Student: The target is exodeoxyribonuclease III from Bacteroidota, possibly just one domain of it: MKLISWNVNGIRAIAQKNFFEDFKNLNPDILCLQETKAQDGQVAETLTHVEGYYLYSNSAGRKGYSGTAILSKTEPLSVINNIGLADHDTEGRVICAEYEQFYLINVYVPIRGTT

The starting minibinder is: QTEEEMLKEAKKVIDAVMKIFGLKDEKYKAEIFLGPNKDEDTDEYEYDSAVIVLTSDPNIDIEIVVNR

Structure prediction before any mutation:
């Protein structure tokens, strides 16, 4: 099984560059995105032409900031975004996907931490 | 973050997820894959992401690629 972790630094920006070509060549079973910098609907719209994947996105409340996503060929048994950590919940930092054989956790923590 | 600081954050997330799903430490193993980010000013690596695979199956075969 092939898993890719990719900090895209703005999914809409990279979509205008090499994202789709590289994605097609990598052909992952699961793709974890960090720093999407887009709301859930914008993430889905940007990735509308990607076929054969389930999309799960966790946007921050603040626009153009943070954001995580998972694209998965297999539908997870469950997906959660709130893990009971107040400094992560609502910031679009975490997605946890449950599969039959493992749990996958996609985590983004901004470099500017405390300020 | 330093590698150590990012690993500390990843472990907090692992503990929280294990609590939610009622998973026991002695049964589950976590593999942590850090996302390096090169600091252009210092030419040093910083870390701002992790992908974690948490499993009780030692024979699971996952190939990971970190892209930036």

Tutor: Every structure and effect we discuss is computed by a model, with none measured.

Student: The first step makes I52L, L54F and R68H in the binder. Strand residues I52 and L54 pack against target I105 and Y103, respectively, and loop residue R68 hydrogen-bonds to target N7. What happens?

Tutor: The variant underperforms in silico, so the parent sequence stays. L52 adds target V107, F54 adds I105, and H68 loses N7. The larger ring may fit poorly, but the three substitutions cannot be separated.

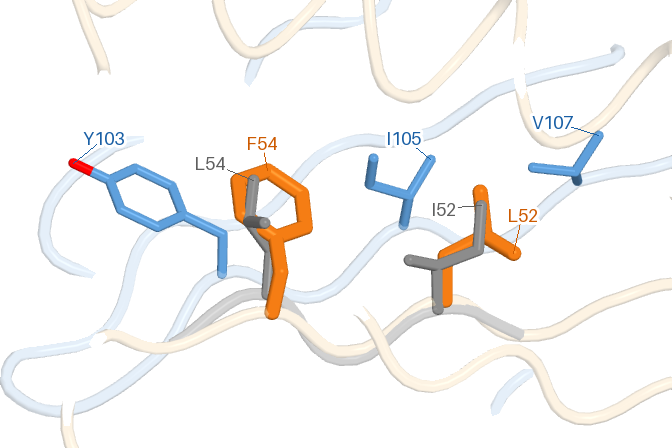
I52L and L54F beside target Y103, I105 and V107, with old side chains gray, new ones orange and target residues blue. Each close-up shows one of several predicted models, with close polar atoms joined by dashes; some don't hold up in repeat predictions, and the text doesn't count them.

Student: Next come F21N, Y28I and R68M. Helix residue F21 touches target I80 and Y103, loop residue Y28 touches Y103, and R68 bonds to N7.

Tutor: The prediction hardly moves, and they are dropped. N21 retains only Y103, I28 has no lasting contact, and M68 lies against target W6 and L26. That greasy contact may offset the lost aromatic packing.

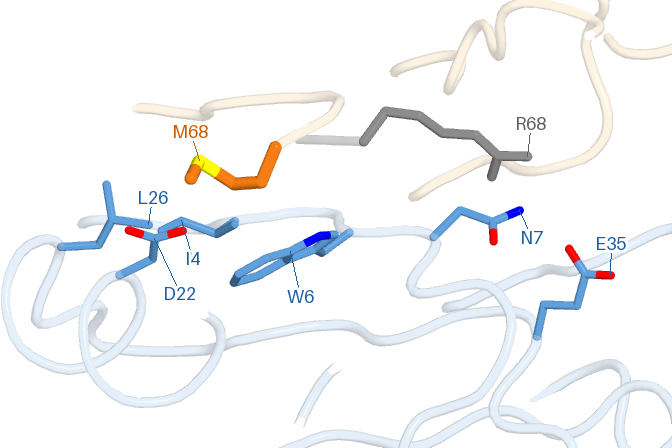
R68M near target W6, N7 and L26.

Student: What about Q1K with V65I? Q1 hydrogen-bonds to the backbone of target V109, and V65 pairs its backbone with target L3 and S5.

Tutor: This scores level with the parent sequence, which we keep. K1 rests against V109, while I65 adds target K2. The strand pairing survives, probably because both valine and isoleucine suit strands.

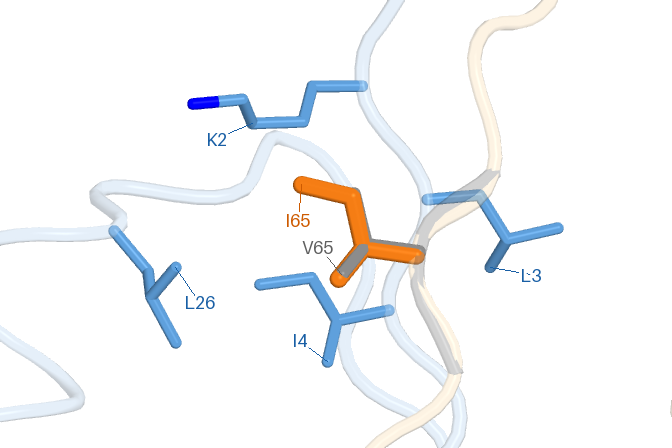
V65I beside target K2, L3 and I4.

Student: And A16E with R68Y? Helix residue A16 sits against target I83 and L85, and R68 has its bond to N7.

Tutor: Binding is about equally likely, by the model, so neither stays. E16 touches the same pair, and Y68 merely grazes target W6. Position 16 may be open enough for the charge to reach water.

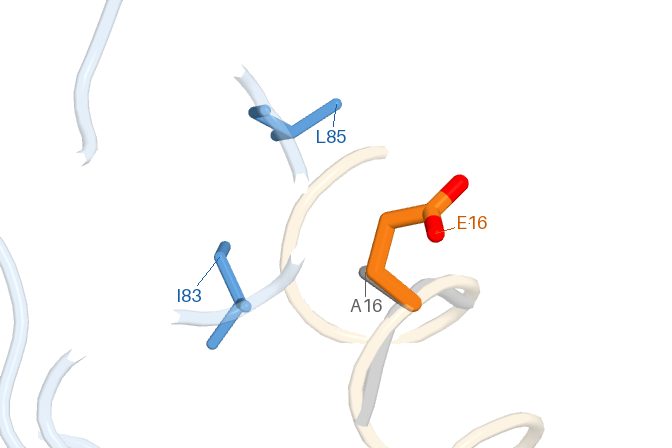
A16E beside target I83 and L85.

Student: Now take L23I and D61L, both in loops. L23 contacts target Y103, and D61 makes a backbone hydrogen bond with target M1.

Tutor: Predicted stability is essentially unchanged, and the parent sequence stands. Both contacts persist, presumably because isoleucine is similarly greasy and a backbone bond needs no particular side chain.

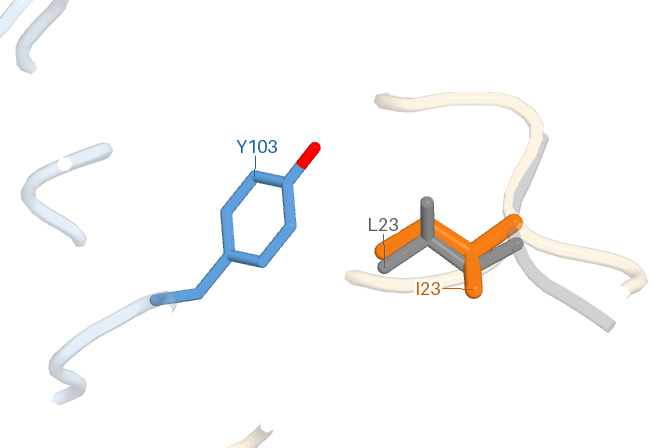
L23I next to target Y103.

Student: Suppose L23I comes with Q1E and V13I. L23 touches target Y103, Q1 bonds to V109, and helix residue V13 packs against I83, V94 and V107.

Tutor: They perform about the same in silico and are set aside. I23 keeps Y103, E1 shifts to target I111 and R112, and I13 adds H88. There seems to be room for an extra methyl at 13, without evident reward.

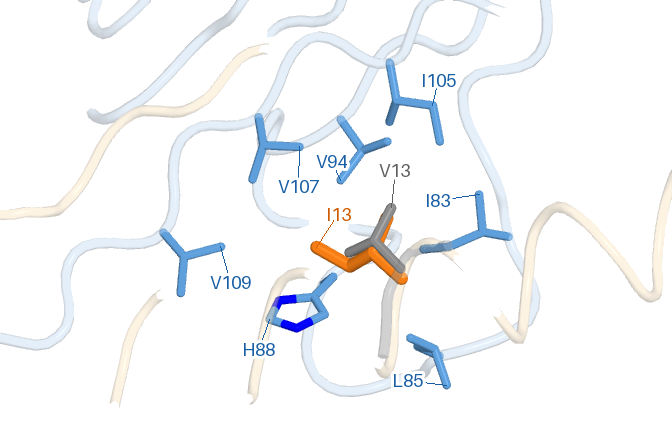
V13I among target I83, H88, V94 and V107.

Student: How do Q1V, A16I and N67Y fare? Q1 bonds to target V109 and A16 touches I83 and L85. Strand residue N67 pairs with target S5 and N7 and leans on W6.

Tutor: They score neither above nor below the parent sequence, so it remains. V1 makes only glancing contact, and I16 keeps both neighbors. Y67 gains target L26 and a hydrogen bond to D22 but loses the N7 pairing, so gains and losses may cancel.

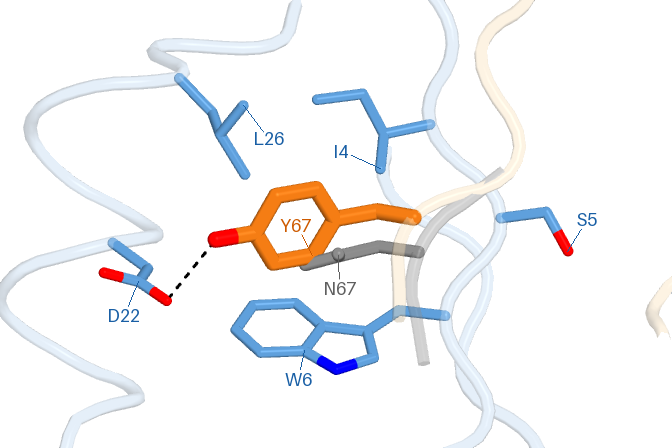
N67Y near target S5, W6, D22 and L26.

Student: Then there are A16M, I52V and E63Q. A16 meets target I83 and L85, I52 pairs with and packs against I105, and strand residue E63 pairs with M1 and L3.

Tutor: The model sees no real difference, and none is retained. M16 adds target G84, while V52 and Q63 preserve their contacts. Valine is branched like isoleucine, which probably suits this strand.

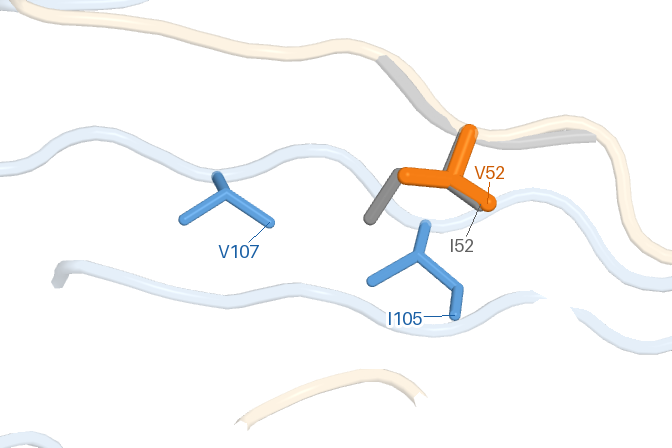
I52V beside target I105 and V107.

Student: What of K38I and D48H? Loop residue K38 has no regular partner. Strand residue D48 hydrogen-bonds to target N7, touches Y108, pairs with V109 and lies near the like-charged E35.

Tutor: It is a tie in silico, leaving the parent sequence in place. I38 also finds no partner. H48 keeps the V109 pairing and meets target I111 but loses N7 and Y108, perhaps cancelling any relief from repulsion.

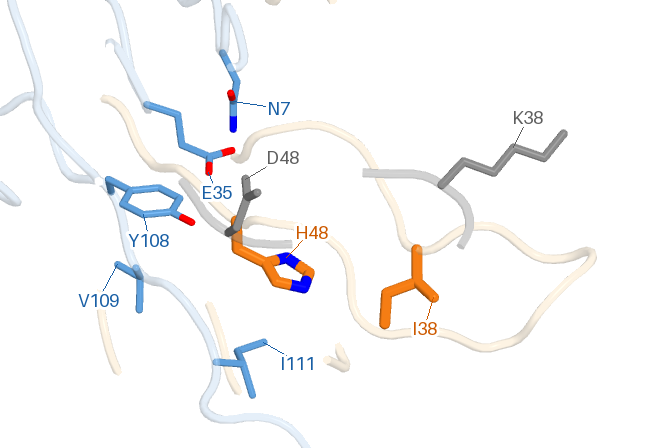
K38I and D48H, with target N7, E35, Y108, V109 and I111.

Student: Next are V51L and L54H. On the binder's strand, V51 packs against target L3, S5 and C32, and L54 against Y103.

Tutor: These are predicted to destabilize the complex and are discarded. L51 adds target L104, while H54 keeps only its backbone bond to Y103. Leucine may crowd its site, or histidine may suit the strand poorly.

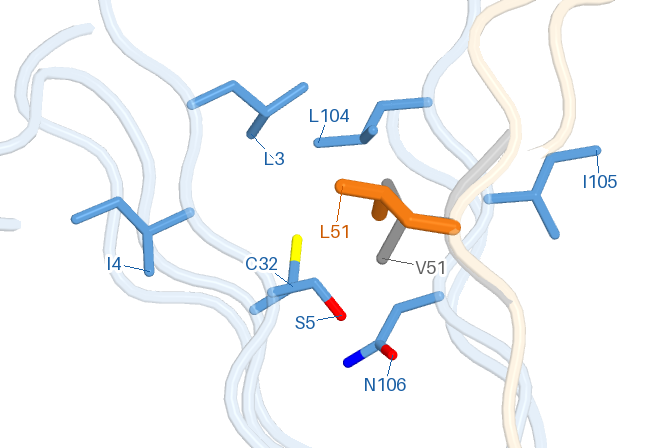
V51L among target L3, S5, C32 and L104.

Student: And D48E, L54Q and I62L? D48 bonds to target N7 near E35, L54 touches Y103, and strand residue I62 contacts M1, L3 and F102.

Tutor: The variant matches the parent sequence in silico and does not replace it. E48 bonds to target Y108 instead of N7, still near E35, and L62 loses F102. Q54 gives up packing on Y103, so that loss alone is unlikely to explain the previous step.

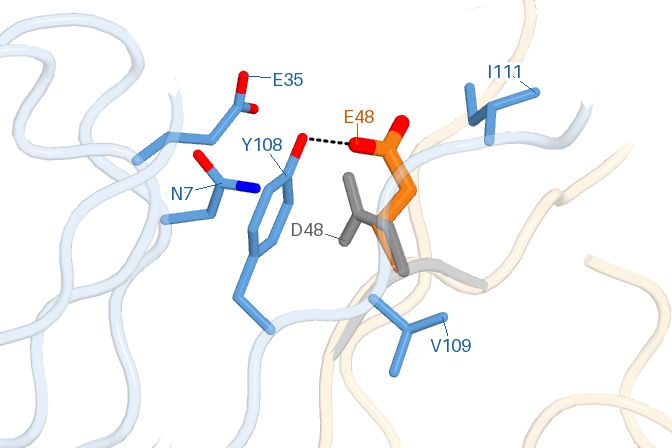
D48E near target N7, E35 and Y108.

Student: Now consider L54I, N67Q and R68N. L54 packs against target Y103, N67 pairs with S5 and N7 and touches W6, and R68 bonds to N7.

Tutor: This combination outperforms in silico and becomes the parent sequence. I54 keeps just the backbone bond, Q67 keeps S5 and W6 and reaches target L26, and N68 brushes W6. Both end residues lose N7, which binder S49 now hydrogen-bonds. Isoleucine's preference for strands may help, but the contacts give no clear explanation, and no substitution can take sole credit.

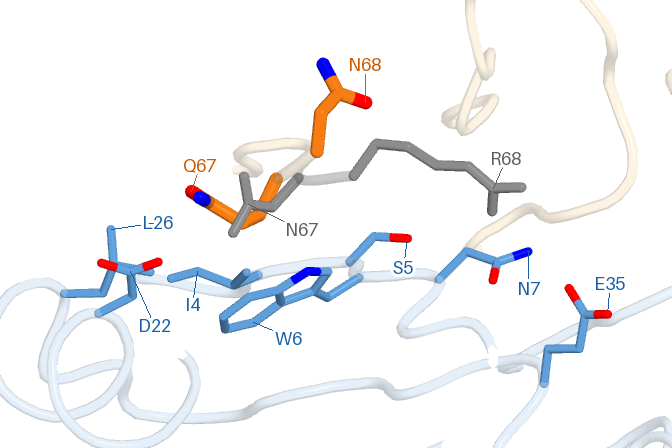
N67Q and R68N near target S5, W6, N7 and L26.

Student: What do A50M and V53I do on that background? Strand residue A50 pairs only its backbone with target V107, and V53 touches F102.

Tutor: The design is more likely to bind, by the model, and both join the parent sequence. M50 now packs against V107, although binder V13 loses that contact, and I53 reaches target L104 as well as F102. Together they plausibly bury more hydrophobic surface while preserving the strand pairing.

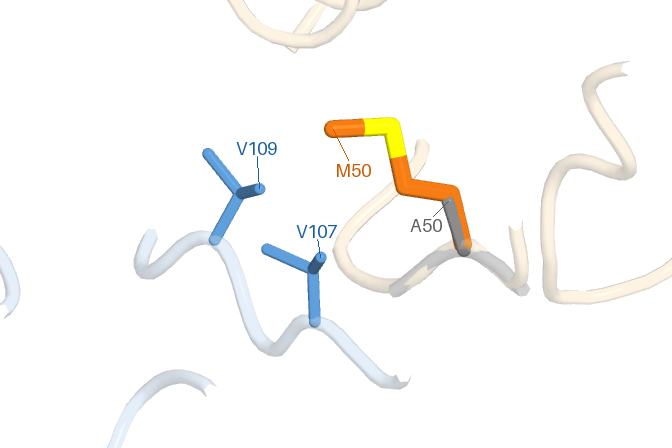
A50M beside target V107 and V109.

Student: How about E46D and D48N? Loop residue E46 just skims target I111, and D48 bonds to N7 and V109, close to E35.

Tutor: The result scores on a par with the parent sequence, which is kept. D46 loses its faint contact, and N48 holds both bonds without the negative charge. Repulsion from E35 therefore seems a minor cost.

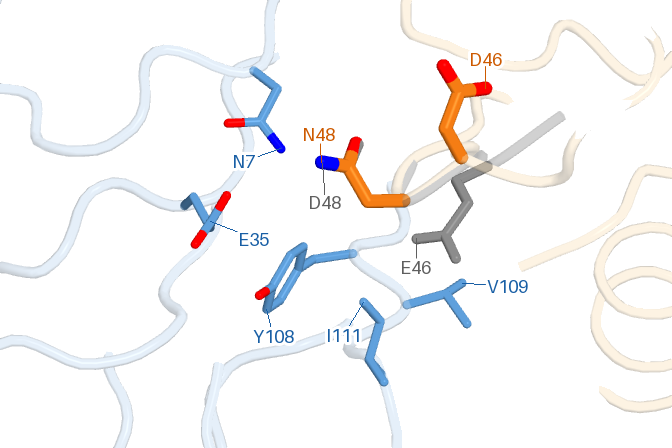
E46D and D48N, with target N7, E35, V109 and I111.

Student: And D48N with M6F and D43G? D48 bonds to target N7 and V109, helix residue M6 rests on V109, and loop residue D43 has no stable contact.

Tutor: That scores below the parent sequence and is dropped. F6 still touches V109, G43 remains unengaged, and N48 keeps its bonds and adds target Y108. Since D48N was tolerated a step ago, suspicion falls on a bulky ring at 6 or a floppier loop at 43.

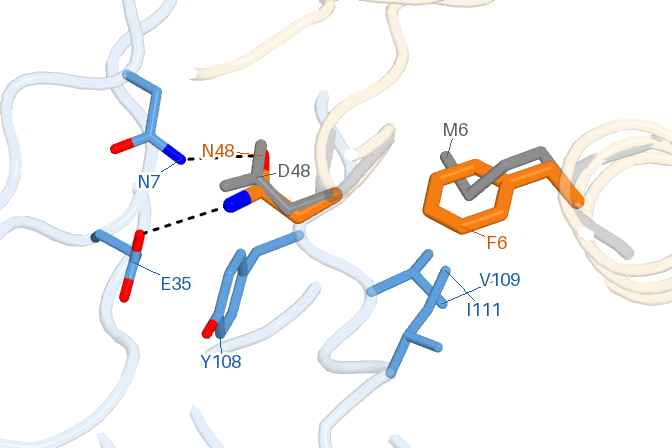
M6F and D48N near target N7, Y108 and V109.

Student: What about I20M, D61N and I64V? Helix residue I20 packs against target I80 and I83, D61 pairs with M1, and strand residue I64 touches L3.

Tutor: They are predicted to leave stability about where it is, and are not adopted. All three keep those contacts, as expected of fairly conservative substitutions.

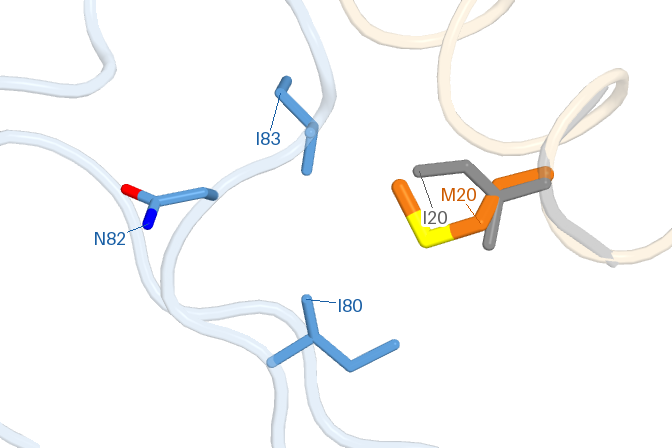
I20M beside target I80 and I83.

Student: Which design comes out best overall?

Tutor: The one carrying A50M, V53I, L54I, N67Q and R68N, which far outperforms the start in silico: QTEEEMLKEAKKVIDAVMKIFGLKDEKYKAEIFLGPNKDEDTDEYEYDSMVIIITSDPNIDIEIVVQN

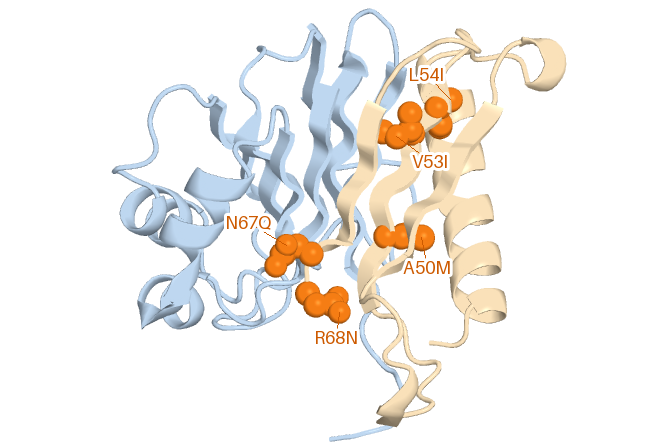
The final complex, with the target pale blue, the binder pale orange and side chains that differ from the start as orange spheres.

Student: So what does this target want from a binder?

Tutor: The predictions favor two strands paired with the target's backbone: binder 48 to 54 along target V109 to Y103, and binder 61 to 67 along target M1 to S5. They favor hydrophobic side chains on those strands, with methionine at 50 against target V107, valine at 51, and isoleucine at 52 to 54. Glutamine at 67, over target W6 and L26, belongs to the best combination, along with asparagine at 68. The binder's helix covers target I80, I83, C96 and I105 with nonpolar residues at 13, 17, 20 and 21, while positions 16 and 48 accept varied chemistry.

Be wary of rings at 54, leucine at 51, and phenylalanine at 6 with glycine at 43, though each appears only in company with other substitutions. Extra contacts or removal of a like charge do not by themselves promise stronger predicted binding.